# Reshaping a nanobody against YfkN

The surface covered by this nanobody consisted mostly of loops, with a hydrophobic patch where a strand met a helix. It belonged to the trifunctional nucleotide phosphoesterase protein YfkN of Photobacterium damselae.

Target sequence: MGLDGMALGNHEFDLSNKKLNQFINSVNFPILAANVDVSQDLDLKDQKNLHPFRVFAFDGNKKTVVTDLNHLPKDKNLVAVFGLALDDMPNIAPHTGKVKFDNMVKSAQATVDYLQSKGVDNIIALTHIGNSVDLNLASKVNGIDLIVGGH

Starting nanobody: QVQLQESGGGLVQPGGSLRLSCAASGFTGSGYNMGWFRQAPGKEREFVAASISYLGRTNYADSVKGRFTISTDNAKNTVYLQMNSLNSGDTAVYYCAATDNPDYGLRSREDFDYWGQGTQVTVSS

Predicted structure:
Amino acid sequence: MGLDGMALGNHEFDLSNKKLNQFINSVNFPILAANVDVSQDLDLKDQKNLHPFRVFAFDGNKKTVVTDLNHLPKDKNLVAVFGLALDDMPNIAPHTGKVKFDNMVKSAQATVDYLQSKGVDNIIALTHIGNSVDLNLASKVNGIDLIVGGH
Amino acid sequence: QVQLQESGGGLVQPGGSLRLSCAASGFTGSGYNMGWFRQAPGKEREFVAASISYLGRTNYADSVKGRFTISTDNAKNTVYLQMNSLNSGDTAVYYCAATDNPDYGLRSREDFDYWGQGTQVTVSS
């Protein structure tokens, strides 16, 4: 699913951030993590395929990435997808380095609010976290239309 | 139409300070991601600082970290660059940049969609 994206789970931090950076470079789909700040990590700070969200426009069977939210394509179905990692990741994964994990609820709400302010109302959250965390996210964040969880 | 206007450039002595401003207009909504780049004569445009304001994050080039501070006023759609302890290596045209769909990093000119015209900063010898 090159255009759908993938969220970061704890297994992505099993090895090293250098190897995680190599993995992210090797895939043909975006890695989505709205609450993950890599700016202080020497191996990940320059990563180009790690995004807080992606916006897609559907025109029949065509799907394109929308990068200019001030000029949304008209007459197309818009869907935003954003990812979340566990904010407790440093305590449960062996190799997080200097990556910072912001509060999931706050980051999710800020991302939803930003997207809605740009006129994007169909919003999907991707998580690789347990059902209890997904349910808590759903109860505390307004404006997520679908949570796609796993593992 | 998105427009970015830099101001605050000028001549300053070594060790001095300047504050640059960049006013944005034409954006839908609030909470823009904005940054600063600079270009010295004969050199490539290089990253200085960026802010992902809706997430509360900042990035700095190593050469300015600790001396420059990026900040935002989302109510005014304005980003600032406070430049302290200036030296001759900081002499350049400073460009404001913005994007609505940020990549992580926000350190490359390809990460930004909109650009200002630039403001000259000159640190005298």

All structures and effects on binding were computed predictions, not measurements. Residues are numbered sequentially along each chain, without an antibody numbering scheme. Each step made replacements in the parent sequence, meaning the best binder up to that point.

## Step 1: Y54K

Y54K, in CDR2, was predicted to make the nanobody bind far worse. The tyrosine had rested against target helix residues A110, T111 and Y114, whereas the lysine variant could not be placed reliably. Burying a charge there was probably costly.

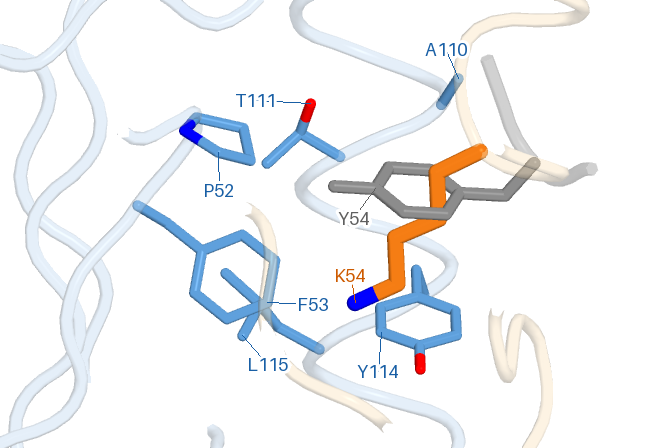
Y54K overlaid on the earlier pose near target A110, T111 and Y114, with the old side chain gray, the new one orange and target residues blue. Only one of the repeated predictions is pictured each time, with dashes for its possible hydrogen bonds; some don't hold up in repeat predictions, and the text doesn't count them.

## Step 2: Y54I and Y104M

Swapping in Y54I and Y104M left an about equally good predicted binder, and neither was kept. Isoleucine retained only target Y114. In CDR3, methionine held on to target L50, H51 and P52 but lost the tyrosine's hydrogen bonds to the backbone of A33, A34 and V36, suggesting that these were dispensable.

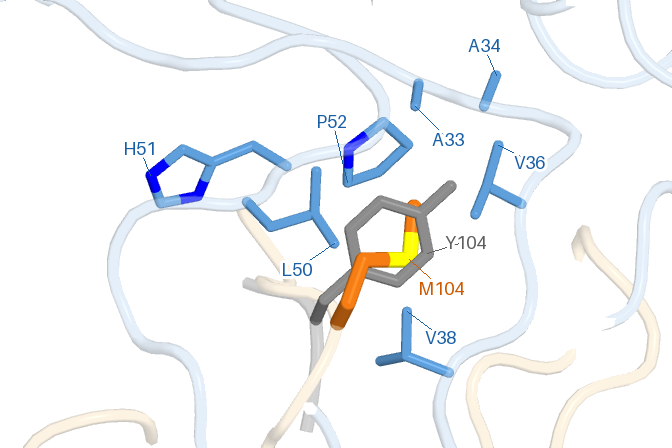
Y104M among target A33, V36, L50 and H51.

## Step 3: Y104S

Y104S stabilized the modelled complex and entered the parent sequence. Serine kept the packing and backbone-to-backbone hydrogen bond with target L50 while giving up the tyrosine's other contacts. The bulky ring may have fitted awkwardly, but the contacts alone did not explain the gain.

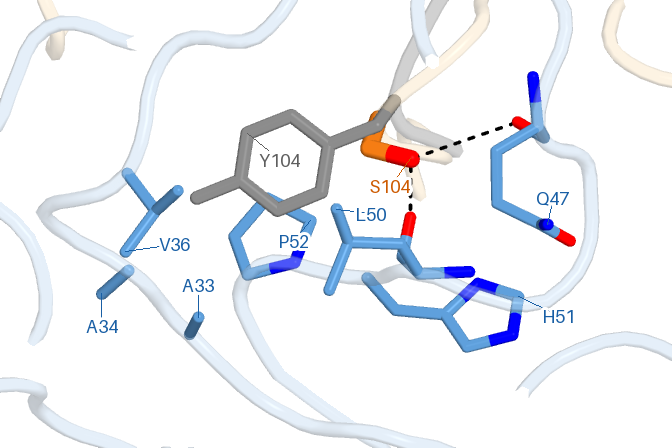
Y104S beside target L50, H51 and P52.

## Step 4: N101K

When N101K was applied to CDR3, predicted binding went down. Asparagine had hydrogen-bonded to the backbone of target V66, while lysine found no lasting partner. Binder N33 and D100 also lost hydrogen bonds to target Y114, as did binder S104 to target L50, hinting that the long, charged chain unsettled its surroundings.

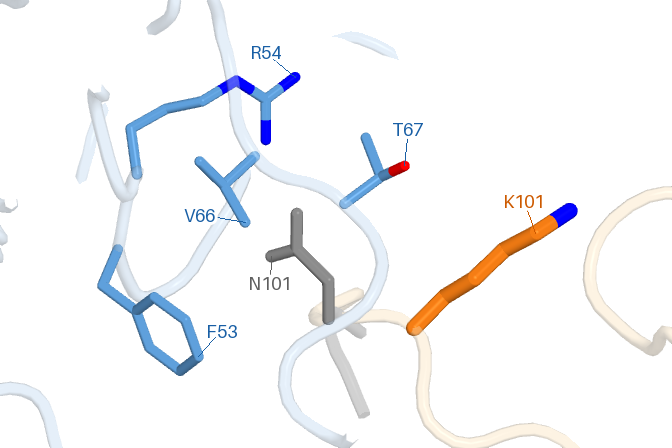
N101K near target F53, R54, V66 and T67.

## Step 5: T28N and R57L

For T28N with R57L, computed binding was far lower, with no dependable pose. In CDR1, the backbone of T28 had hydrogen-bonded to target N70 and K118. In CDR2, R57 had bonded to the backbone of target A34 and V36, leaned on D37 and formed a salt bridge with D102. Leucine cannot supply those polar interactions, though this step did not separate the replacements.

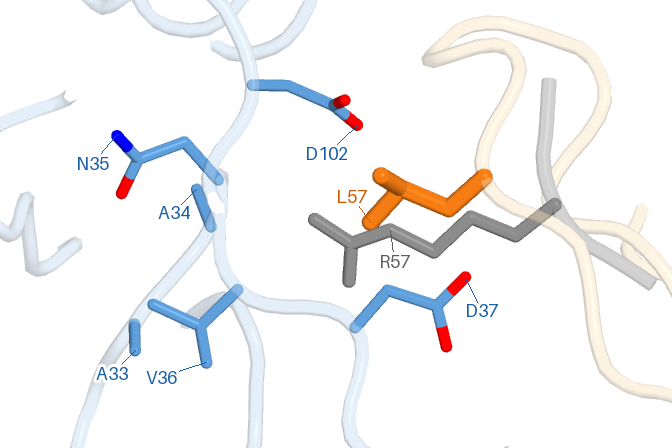
R57L near target A34, V36, D37 and D102.

## Step 6: F27Y

Against the parent sequence, F27Y roughly tied on predicted binding and was dropped. This CDR1 ring only grazed target N70 and K118, and with the added hydroxyl it also brushed target Y114. The position seemed too peripheral for so modest a change to matter.

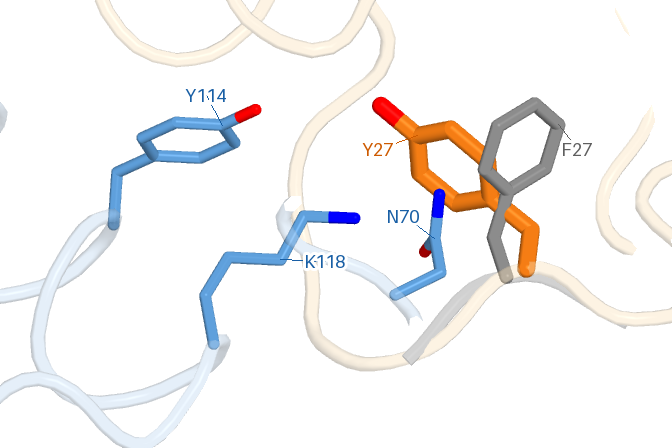
F27Y near target N70, Y114 and K118.

## Step 7: Y114F

Y114F, in the binder's own CDR3, made no appreciable difference to expected binding and was set aside. Removing the hydroxyl cost a hydrogen bond to target D68 and left a glancing contact with N70. Either that bond contributed little, or a new one from binder D100 to the target L69 backbone compensated.

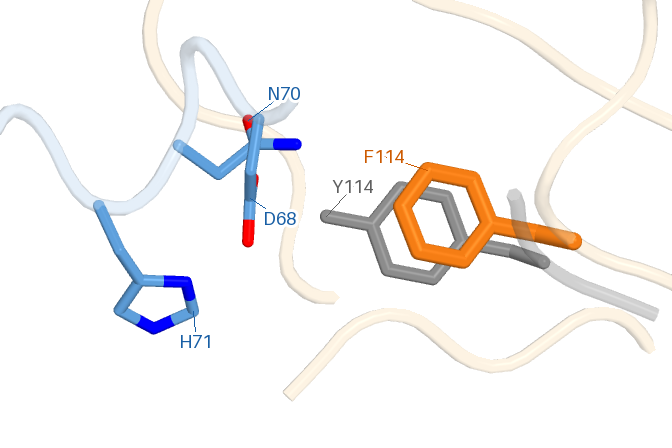
Binder Y114F beside target D68, N70 and H71.

## Step 8: R57T

Swapping in R57T left a far weaker predicted binder that had no trustworthy pose. Threonine was presumably too short to reach the backbone of target A34 and V36, and it carried no charge to pair with D102. Losing this arginine was thus damaging by itself.

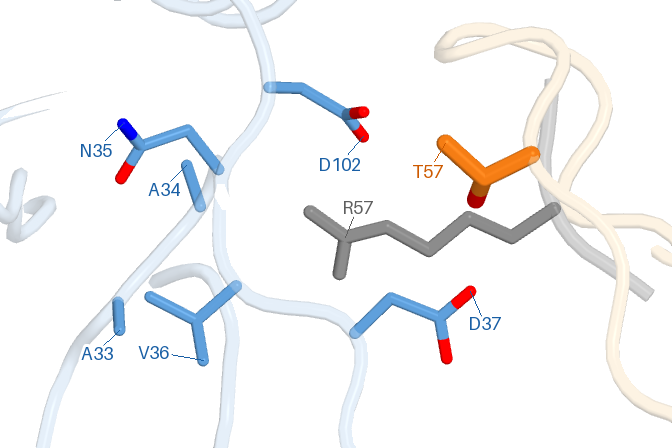
R57T near target A34, V36 and D102.

## Step 9: R57D

R57D greatly destabilized the modelled complex. Aspartate put a negative charge where arginine had paired with acidic target D102, and in a shifted pose it bridged to target K100 instead. Binder T28 and N33 lost their hydrogen bonds to the target, so the new salt bridge came with disruption elsewhere.

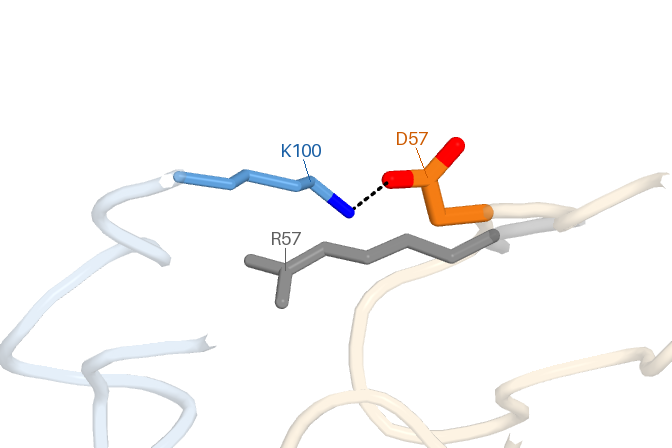
R57D and target K100, with the old binder overlaid on the new pose.

## Step 10: R57K

With R57K applied, expected binding fell sharply, and the binder's placement became uncertain. Positive charge alone was evidently insufficient. Arginine's flat guanidinium group can donate hydrogen bonds in several directions, probably letting it engage the target backbone and D102 together as lysine could not.

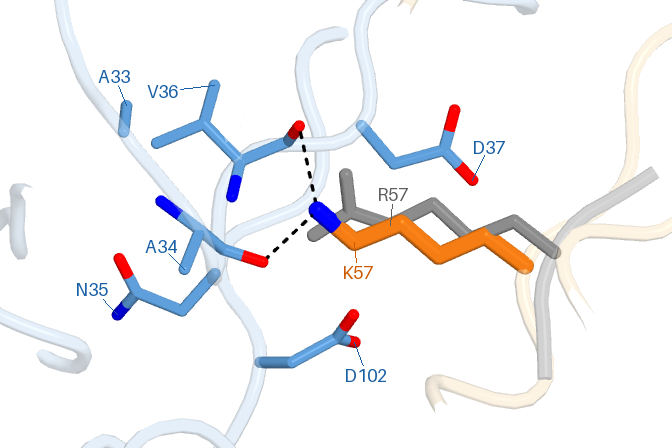
R57K near target A34, V36 and D102.

## Step 11: G31T and G105R

For G31T with G105R, predicted binding was much lower, and no reliable pose emerged. G31 in CDR1 had skimmed target Y114 and K118, and G105 in CDR3 had skimmed target K45 and Q47. Crowding, lost glycine flexibility or repulsion between arginine and target K45 could each have contributed.

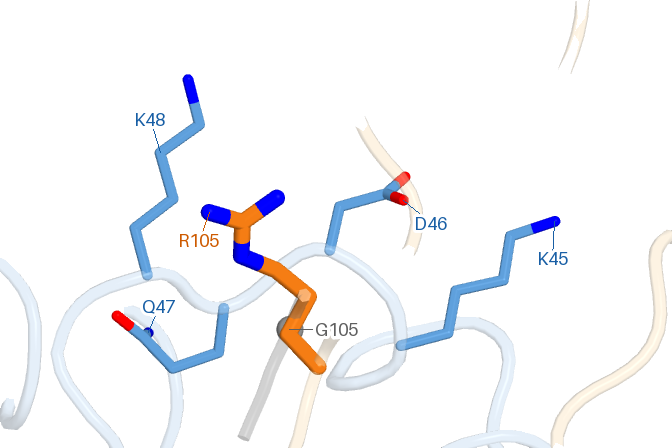
G105R beside target K45, D46, Q47 and K48.

## Step 12: N33T and N101L

N33T with N101L came out about level with the parent sequence in computed binding, and the pair was not adopted. CDR1 position 33 lost its hydrogen bond to target Y114. Position 101 traded its bond to the target V66 backbone for packing against F53, T67 and L69.

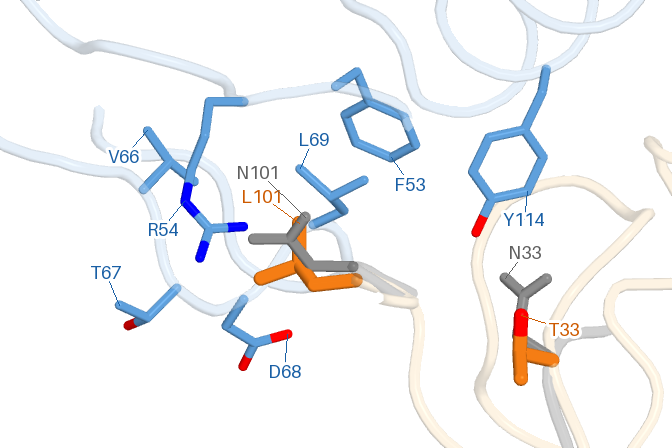
N101L and N33T with target F53, T67, L69 and Y114.

## Step 13: Y54F

Y54F was predicted to make the nanobody bind better, and it joined S104 in the parent sequence. Phenylalanine gave up target A110 but stayed against F53, T111 and Y114, while binder Y114 gained a hydrogen bond to target N70. A hydrophobic patch would plausibly favor a ring without a hydroxyl, reject lysine and tolerate isoleucine, as seen here.

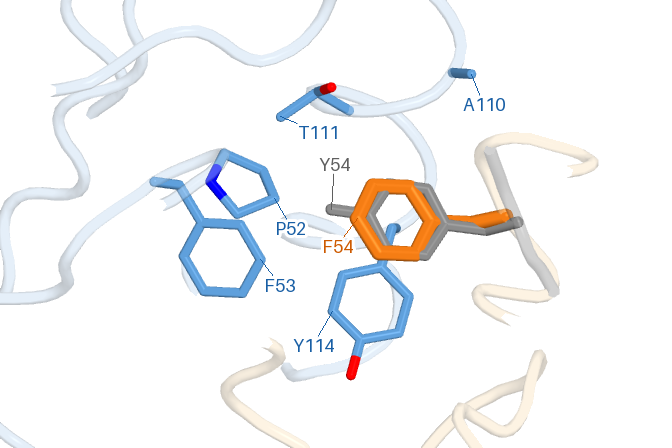
Y54F against target F53, T111 and Y114.

## Step 14: N101L

Swapping in N101L alone gave a comparable predicted binder, so asparagine stayed. Its hydrogen bond, now to the backbone of target T67, gave way to packing against F53, T67 and L69. Polar and nonpolar contacts appeared interchangeable here, whereas lysine had sustained neither.

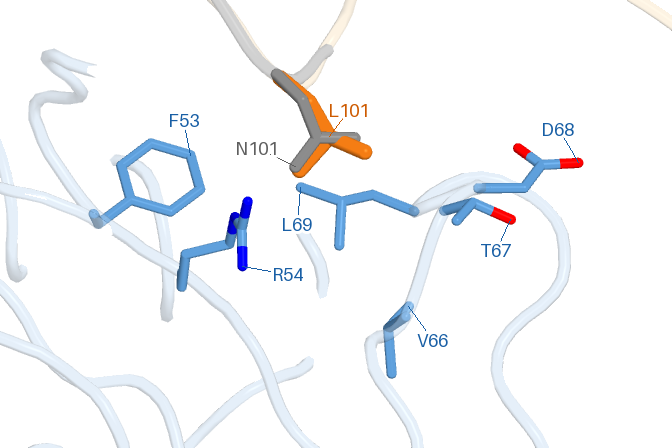
N101L near target F53, T67 and L69.

## Step 15: S104N and G105L

Together, S104N and G105L stabilized the predicted complex and were kept. Asparagine preserved the backbone pairing with target L50 and added hydrogen bonds to the backbone of A33, V36 and H51. Leucine settled against target V38, S39, K45, D46 and Q47, where glycine had made little contact. These gains apparently outweighed losses at binder N59, K65 and N101, although neither replacement could be credited alone.

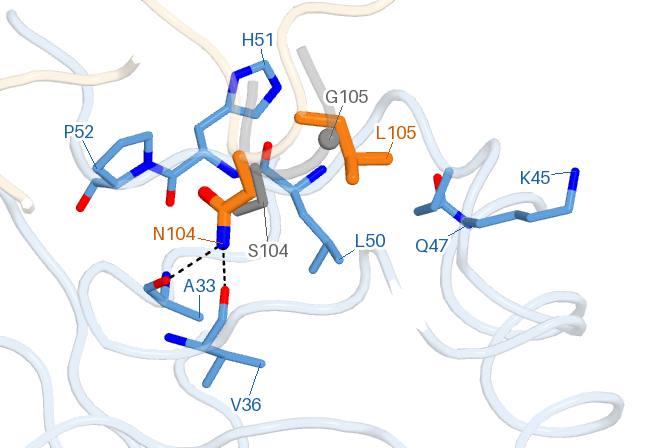
S104N and G105L among target A33, V36, K45, Q47, L50 and H51.

## The resulting design

The best design carried Y54F, Y104N and G105L relative to the start. It was predicted to bind far better, with a confidently modelled interface.

Final nanobody: QVQLQESGGGLVQPGGSLRLSCAASGFTGSGYNMGWFRQAPGKEREFVAASISFLGRTNYADSVKGRFTISTDNAKNTVYLQMNSLNSGDTAVYYCAATDNPDNLLRSREDFDYWGQGTQVTVSS

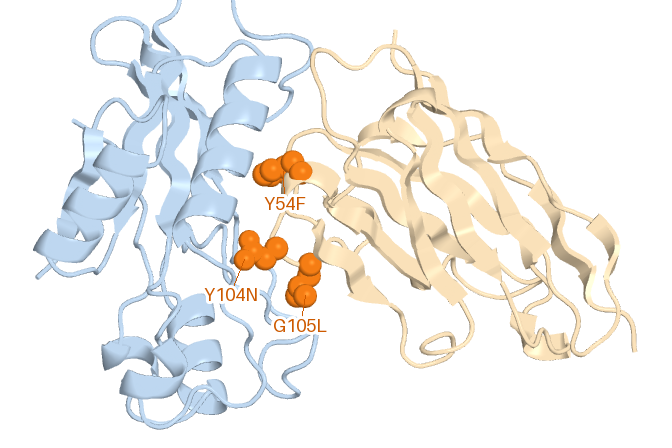
The final complex, with the target pale blue, the binder pale orange and side chains that differ from the start as orange spheres.

## What this target wants from a binder

In CDR2, the predictions favored arginine at position 57, linking the target's loop backbone to D102, and phenylalanine at 54, against target F53, T111 and Y114. In CDR3, they favored a compact polar residue at 104 that kept its backbone pairing with target L50, best of all asparagine alongside leucine at 105. Binder T28 and D100 supplied further hydrogen bonds around target N70, though neither was tested alone.

Binder position 101 accepted asparagine or leucine, and positions 27 and 114 accepted phenylalanine or tyrosine. The predictions argued against lysine at 54 or 101, against combining G31T with G105R, and against every replacement tried for R57, even one that kept its charge.